Designing a minibinder against a DUF3455 domain-containing protein from Methylococcaceae

Target sequence: MLRMLLLGTLLLAGTAFAECQGPAAIKPPVGHEAFGAAHAQGEQIYQCTFSQGQYAWQYLAPEAVLRNNQGQVIGKHFAGPTWEAADGSKVTGKVLEKLDVSPDTSVPWLLLEAVGHEGKGLLAQTRFITRIKTVGGLPPVSGCNSNHLGSEKRVAYTADYVFFKAR

Starting binder sequence: DVADLFLKYAPKMGPGQAFYKRDGDYLYVVFTVPKDPDKFGSPYAFRLVVFKDGKVVSSEPISKEEYFRYIANDFEYLPQ

Predicted starting complex, target first:
Amino acid sequence: MLRMLLLGTLLLAGTAFAECQGPAAIKPPVGHEAFGAAHAQGEQIYQCTFSQGQYAWQYLAPEAVLRNNQGQVIGKHFAGPTWEAADGSKVTGKVLEKLDVSPDTSVPWLLLEAVGHEGKGLLAQTRFITRIKTVGGLPPVSGCNSNHLGSEKRVAYTADYVFFKAR
Amino acid sequence: DVADLFLKYAPKMGPGQAFYKRDGDYLYVVFTVPKDPDKFGSPYAFRLVVFKDGKVVSSEPISKEEYFRYIANDFEYLPQ
């Protein structure tokens, strides 16, 4: 007699879309724990460049004040990328992973590895940094051409940075 | 990889923007460095570093005009 058991295997298409979303979630390797966090408020700086036949607003550097949950300044963030705590300790990062949460409005969330340290304070123990909850900071959509080569544009952004150490 | 090699060389303050080009055994990197890293709004200095076989063989300041001239000649953006 008729066995209509052919319906169960055609429902797997949805799982392929989930796997096609790309990079791993933003998180440090196992064996690390958060020890500090800061709210960044400032600017992403872009420079009009010409490279490989293309004019582009090319990322130059951040400039942001770092605040705690009470709004008090606890550090700053600048070229490197570099984070500096109030005690003068510094960490420099290298991007490992990106996650485009809101690519039309905001810079991606990031996982960074610490690649340099200066000073003996709070940030000296940093092994990884995450940038999350980003708002704004995307490059300008126009205005970079032969008449604007070398000009700079500053774009407002906010983000949360979380600092991780080895357990 | 180019990023790892450059970052081993990079100044303590960390460079801002960088571009690179390979030519034979040589790797050329041009990059920005804030003149006054402790101050927001600092103007940038520009530098060229040249590597051969993973070792720095030249490091020098360059003008802003030279920086953009290098970038226009087959240099590729080095992601942060």

Every structure and binding outcome here was predicted by computation, and none was measured in an assay.

Candidate 1. Once G41Y, F68Y, I71V and A72R were introduced, the binder was predicted to bind far more loosely than the starting design, which served as the template. In that template, Gly41 hydrogen-bonded through its backbone to target Glu63. On the binder's second helix, Phe68 lay against target Gln47, Thr49, Leu149 and Gly150, Ala72 met target Phe50, and Ile71 only skimmed the surface. The candidate could not be placed reliably, and no single substitution could be blamed.

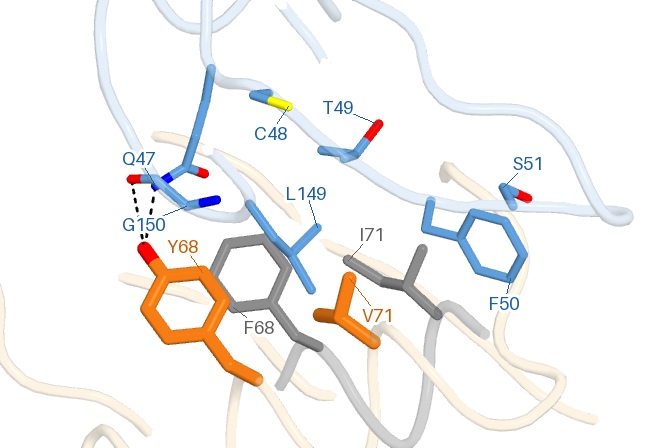
F68Y and I71V near target Gln47, Thr49, Phe50 and Leu149, with old side chains in gray, new ones in orange and target residues in blue. The close-ups each come from a single predicted structure, whose polar contacts are dashed; the text follows the consensus of the predictions, so the two can differ.

Candidate 2. The binding prediction for A72L was a large loss. The binder's Ala72 had rested its methyl group against target Phe50, whereas the leucine version had no dependable pose. Leucine usually suits an aromatic neighbor, so the likely difficulty was lack of room.

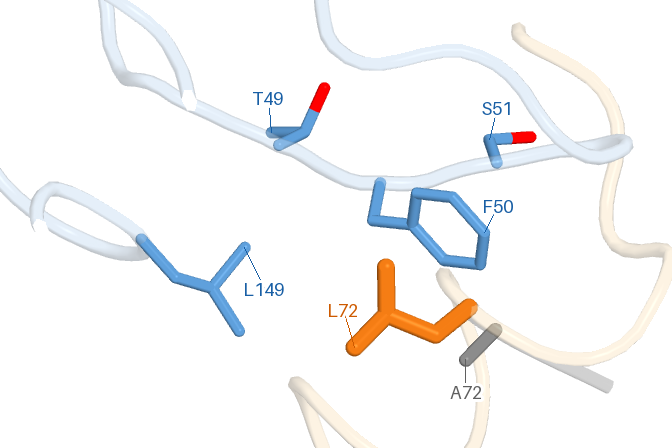
A72L laid onto the template's pose, near target Thr49, Phe50, Ser51 and Leu149.

Candidate 3. For the Q17V variant, predicted affinity declined. Gln17, on the binder's first strand, had hydrogen-bonded to the backbone of target Gln58 and Tyr59. Valine kept the close contact with target Gln58 and Leu60 but had no polar group to make those bonds. Binder Pro15 also lost its backbone bond with target Gly80, and a new bond from binder Tyr67 to target Gln47 apparently did not compensate.

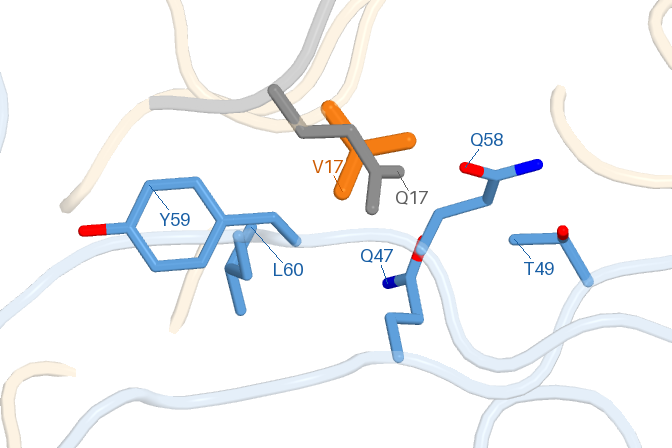
Q17V beside target Gln58, Tyr59 and Leu60.

Candidate 4. When we introduced G14S, we saw tighter predicted binding. The binder's loop residue Gly14 had only grazed target Ala79 and Gly80, while serine settled against Ala79. Binder Gln17 also gained a backbone-to-backbone hydrogen bond with target Leu60, and binder Pro37 met target Phe78. Serine is less flexible than glycine and may have steadied the loop while filling a small gap. This candidate became the template.

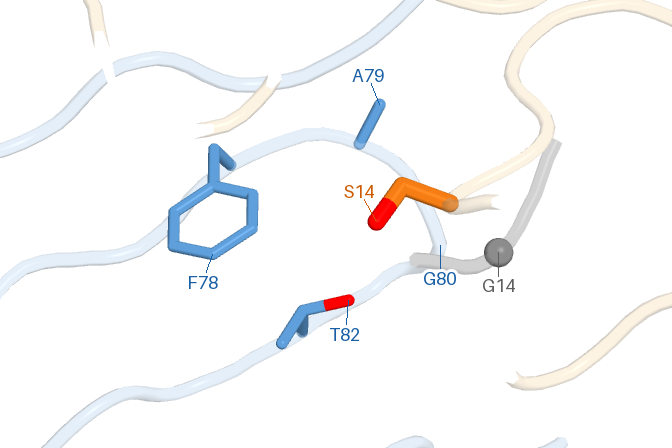
G14S beside target Phe78, Ala79 and Gly80.

Candidate 5. From what the model said, F68S likely diminished binding severely. The binder's Phe68 ring had spanned target Gln47, Thr49, Leu149 and Gly150, but serine kept no lasting contact. A small polar side chain could not cover that patch, which suggested that the ring's broad nonpolar surface anchored the second helix.

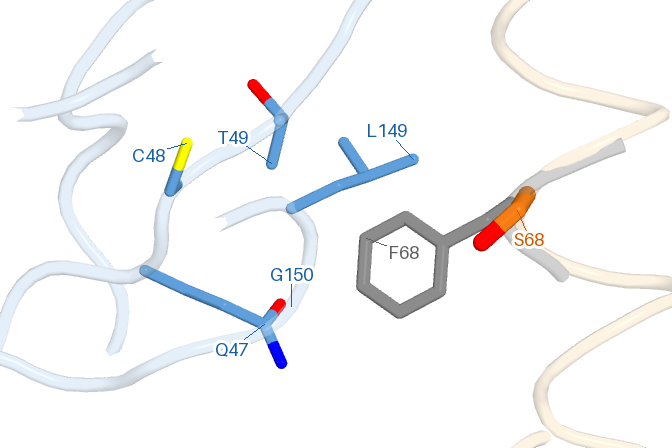
F68S facing target Gln47, Thr49, Leu149 and Gly150.

Candidate 6. With Q17E adopted, the binder was predicted to hold the target far more loosely, and its position became uncertain. Glutamate is shaped like glutamine, but its charged side chain cannot donate hydrogen bonds. As with valine, the bonds to the backbone of target Gln58 and Tyr59 were probably at stake, and burying a charge there may have made matters worse.

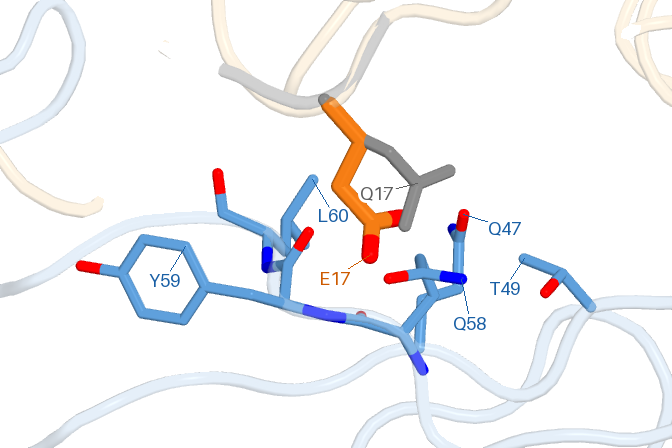
Q17E laid onto the template's pose, near target Gln58, Tyr59 and Leu60.

Candidate 7. The computed binding call for K64W, F68L, A72G and Q80M was a large loss. The binder's Lys64 and Gln80 had been marginal to the interface, but Phe68 and Ala72 had both sat firmly on the target. Shrinking those two plausibly removed useful nonpolar surface, although without a trustworthy pose or separate tests this remained a guess.

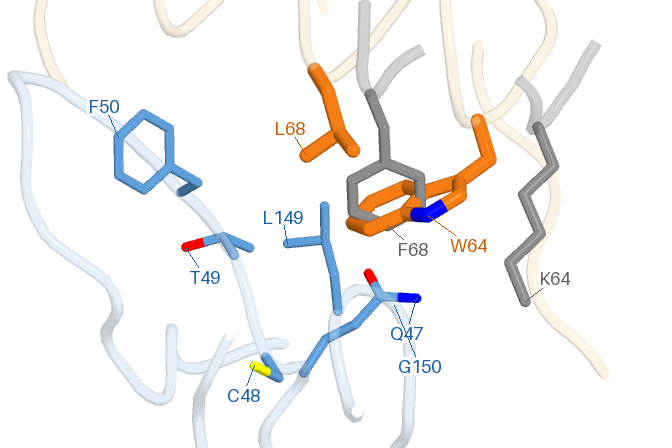
F68L and K64W near target Gln47, Thr49, Leu149 and Gly150.

Candidate 8. For the A72W variant, predicted affinity fell steeply. Tryptophan might have been expected to stack with target Phe50, yet no reliable complex emerged. Together with the leucine result, this suggested that the binder's helix passed too close to Phe50 to accept a bulky side chain.

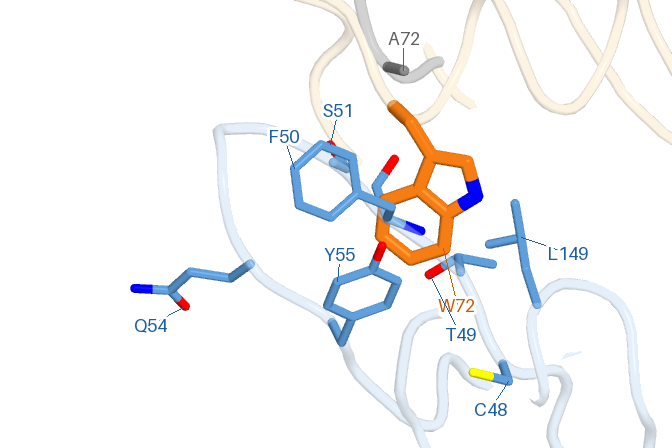
A72W laid onto the template's pose, near target Phe50, Ser51, Tyr55 and Leu149.

Candidate 9. When we introduced Q17Y, F40Y, F68T and E76H, predicted binding became far looser. Two binder loop residues were involved: Phe40 had lain against target Glu63, Ala64 and Lys76, and Glu76 against target Gln52. The Gln17 amide and Phe68 ring, each already sensitive to substitution, were also gone. Either could have explained the result, but the pose was too uncertain to tell.

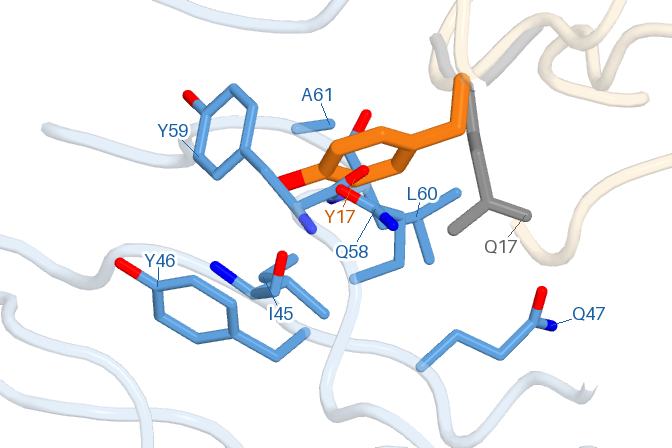
Q17Y laid onto the template's pose, near target Gln47, Gln58, Tyr59 and Leu60.

Candidate 10. According to the model, F40W, Y44F, F68Y and F75V together likely weakened binding greatly. In the template, Tyr44 on the third strand met target Leu60, and the backbone of Phe75 bonded to target Ser51. Three substitutions merely swapped one aromatic ring for another, yet the candidate found no convincing pose. Added bulk at binder position 40 or 68 was one possible cause.

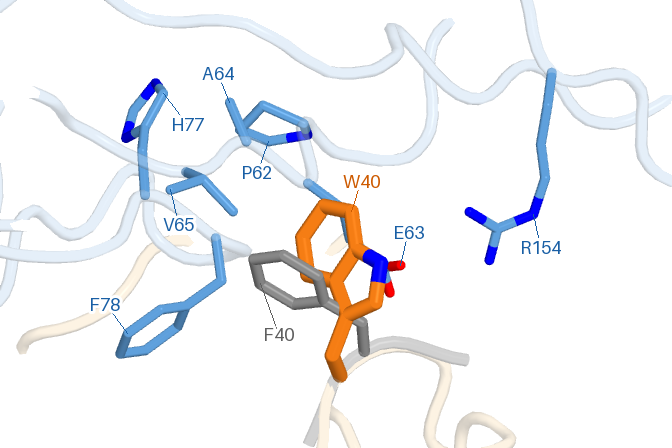
F40W laid onto the template's pose, near target Glu63, Ala64, Val65 and Phe78.

Candidate 11. With I71L in place, the binder was predicted to bind about as before. In the current template Ile71 rested on target Thr49, and leucine, equally large and nonpolar, did the same. Binder Phe19 picked up contact with target Gln58, while binder Pro37 lost target Phe78. The template stayed unchanged.

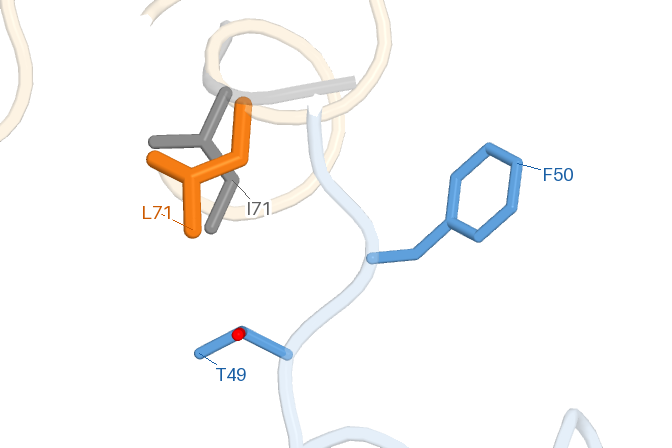
I71L beside target Thr49 and Phe50.

Candidate 12. The binding prediction for D38S, G41K, F68K and I71L was a large loss, with no dependable pose. The template's Asp38 and Gly41 had made backbone bonds to target Lys76 and Glu63, respectively, and Asp38 had a salt bridge with target Lys90. Since I71L alone had been tolerated, suspicion fell elsewhere, especially on a charged lysine replacing the binder's Phe68 ring.

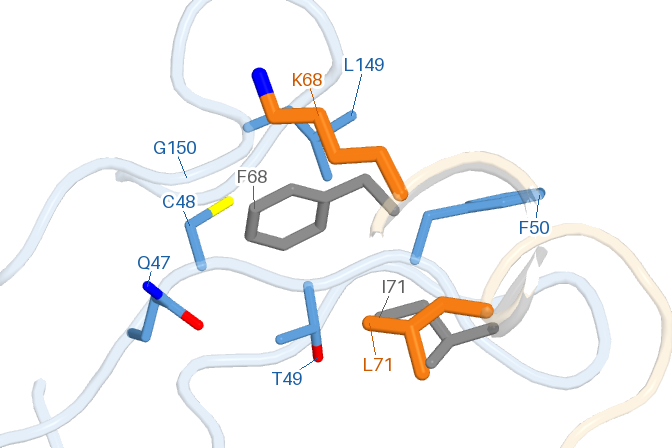
F68K and I71L laid onto the template's pose, near target Gln47, Thr49, Phe50 and Leu149.

Candidate 13. For the variant with L7Y, P11K, D38S and G41R, predicted affinity held roughly steady. On the binder's first helix, Tyr7 gave up leucine's contact with target Lys94, and Lys11 stayed as peripheral as proline had been. Binder Ser38 lost the salt bridge to target Lys90 but replaced a like-charge encounter with target Glu84 by a hydrogen bond. Binder Arg41 formed a salt bridge with target Glu43 while pressing against the similarly charged target Arg154. Both loop positions kept their backbone bonds, though binder Gln17 lost its bond with target Leu60. Gains and losses may have cancelled, and the template was retained.

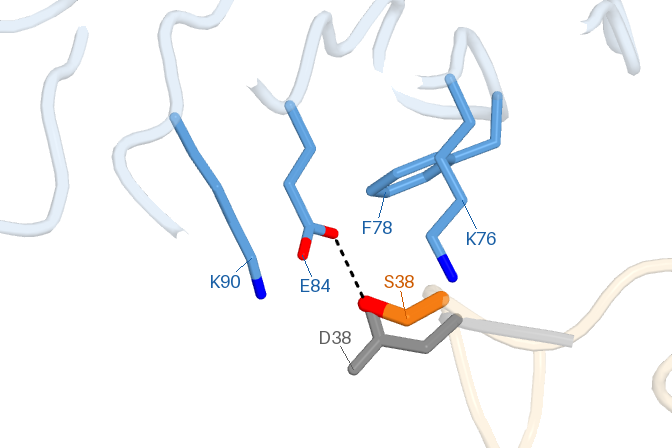
D38S among target Lys76, Phe78, Glu84 and Lys90.

Candidate 14. When we introduced K12L, P37F, F68M and Y77V, we saw far looser predicted binding. The template's Lys12 had no stable partner, while its Pro37 met target Phe78 and its Tyr77 met target Gln58. The candidate could not be positioned with confidence, so the cause was unresolved, though it again involved losing binder Phe68.

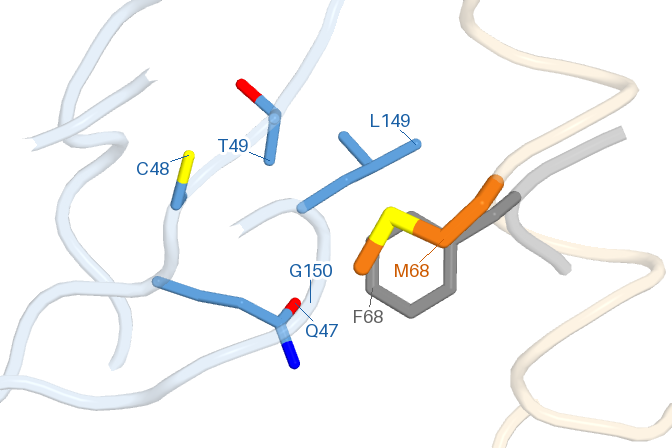
F68M near target Gln47, Thr49, Leu149 and Gly150.

Candidate 15. From what the model said, P11R likely enhanced binding. Pro11, in the binder's first helix, had only brushed target Thr92 and Val115, whereas Arg11 hydrogen-bonded through its backbone to Thr92. Binder Pro15 nestled against target Gly80, and binder Glu76 left target Gln52. Removing proline may have let the helix settle, but lysine had made no such bond in candidate 13, so arginine itself may have mattered. This candidate became the template.

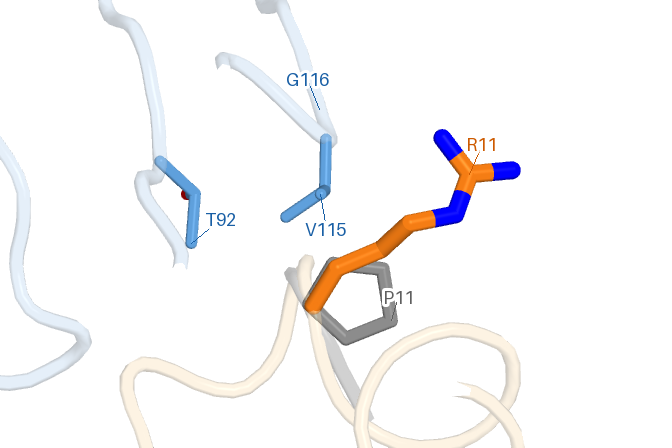
P11R beside target Thr92, Val115 and Gly116.

Candidate 16. Once L7D was introduced, the binder was predicted to bind more loosely. Its Leu7 had lain against target Lys94, and aspartate, despite the complementary charge, hardly reached that residue. Binder Arg11 traded its bond to target Thr92 for contact with target Val115, and binder Pro15 lost its hold on target Gly80. Tyrosine had also given up Lys94 without a net penalty in candidate 13, so the short, charged aspartate may have done its harm by unsettling these neighbors.

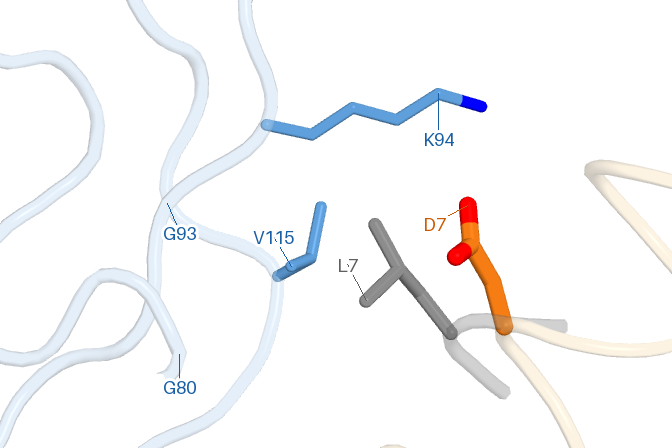
L7D near target Gly80, Lys94 and Val115.

Candidate 17. The computed binding call for A3L, K12Y, T32L and I71L was a gain. Binder Leu3 reached target Lys94, which alanine had scarcely met. Binder Tyr12 spread across target Gly116, His117 and Glu118, where lysine had only skimmed His117. The leucines at binder positions 32 and 71 kept the contacts with target Leu60 and Thr49, respectively, while binder Phe19 and Phe40 added target Gln58 and Val65. Broader nonpolar coverage probably helped, but no single substitution could be credited, and I71L alone had been neutral. All four were carried forward.

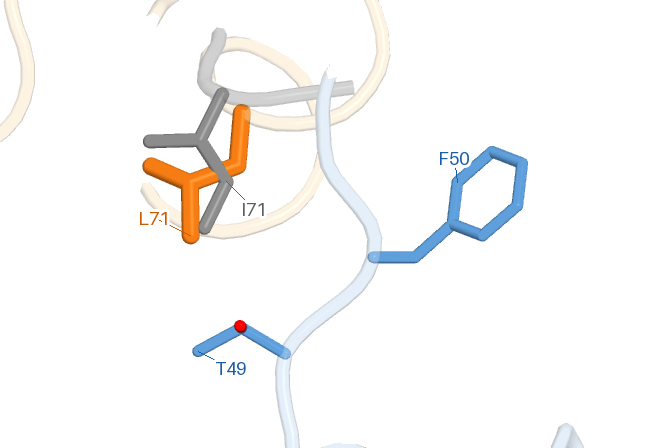
I71L next to target Thr49 and Phe50.

Candidate 17 was the best design overall, carrying A3L, P11R, K12Y, G14S, T32L and I71L. It was predicted to bind far better than the starting design, with a confidently modelled interface.

Final binder sequence: DVLDLFLKYARYMSPGQAFYKRDGDYLYVVFLVPKDPDKFGSPYAFRLVVFKDGKVVSSEPISKEEYFRYLANDFEYLPQ

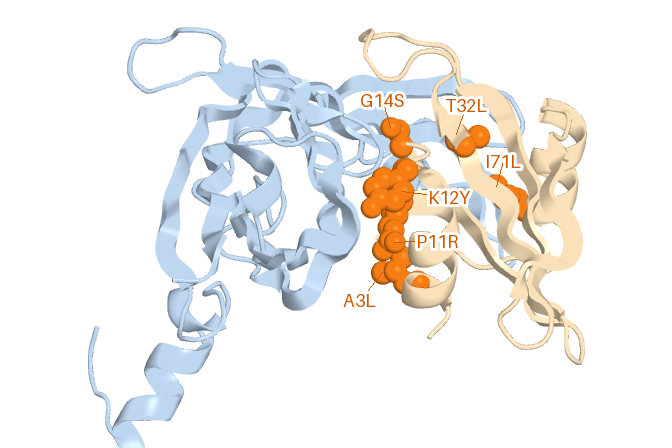
The whole final complex, with the target in pale blue, the binder in pale orange and the side chains that differ from the start as orange spheres.

The predictions favored keeping three binder residues above all. Phe68 covered the target patch around Gln47, Thr49, Leu149 and Gly150, and every candidate replacing it fared far worse, although only serine was tested alone. Gln17 supplied a neutral amide for the backbone of target Gln58 and Tyr59. Ala72 offered a small side chain against target Phe50.

Around that core, the predictions favored serine at binder position 14 against target Ala79, and arginine at 11, which in the final design bonded to target Thr92 and the backbone of target Val115. As a group, they also favored leucines at 3 and 32 against target Lys94 and Leu60, and tyrosine at 12 beside target His117. Position 71 accepted isoleucine or leucine. Lys94 appeared to suit nonpolar neighbors along its side chain, with binder Asp4 providing the salt bridge. The predictions argued against bulk at binder position 72, a small polar residue at 68, valine or glutamate at 17, and aspartate at 7.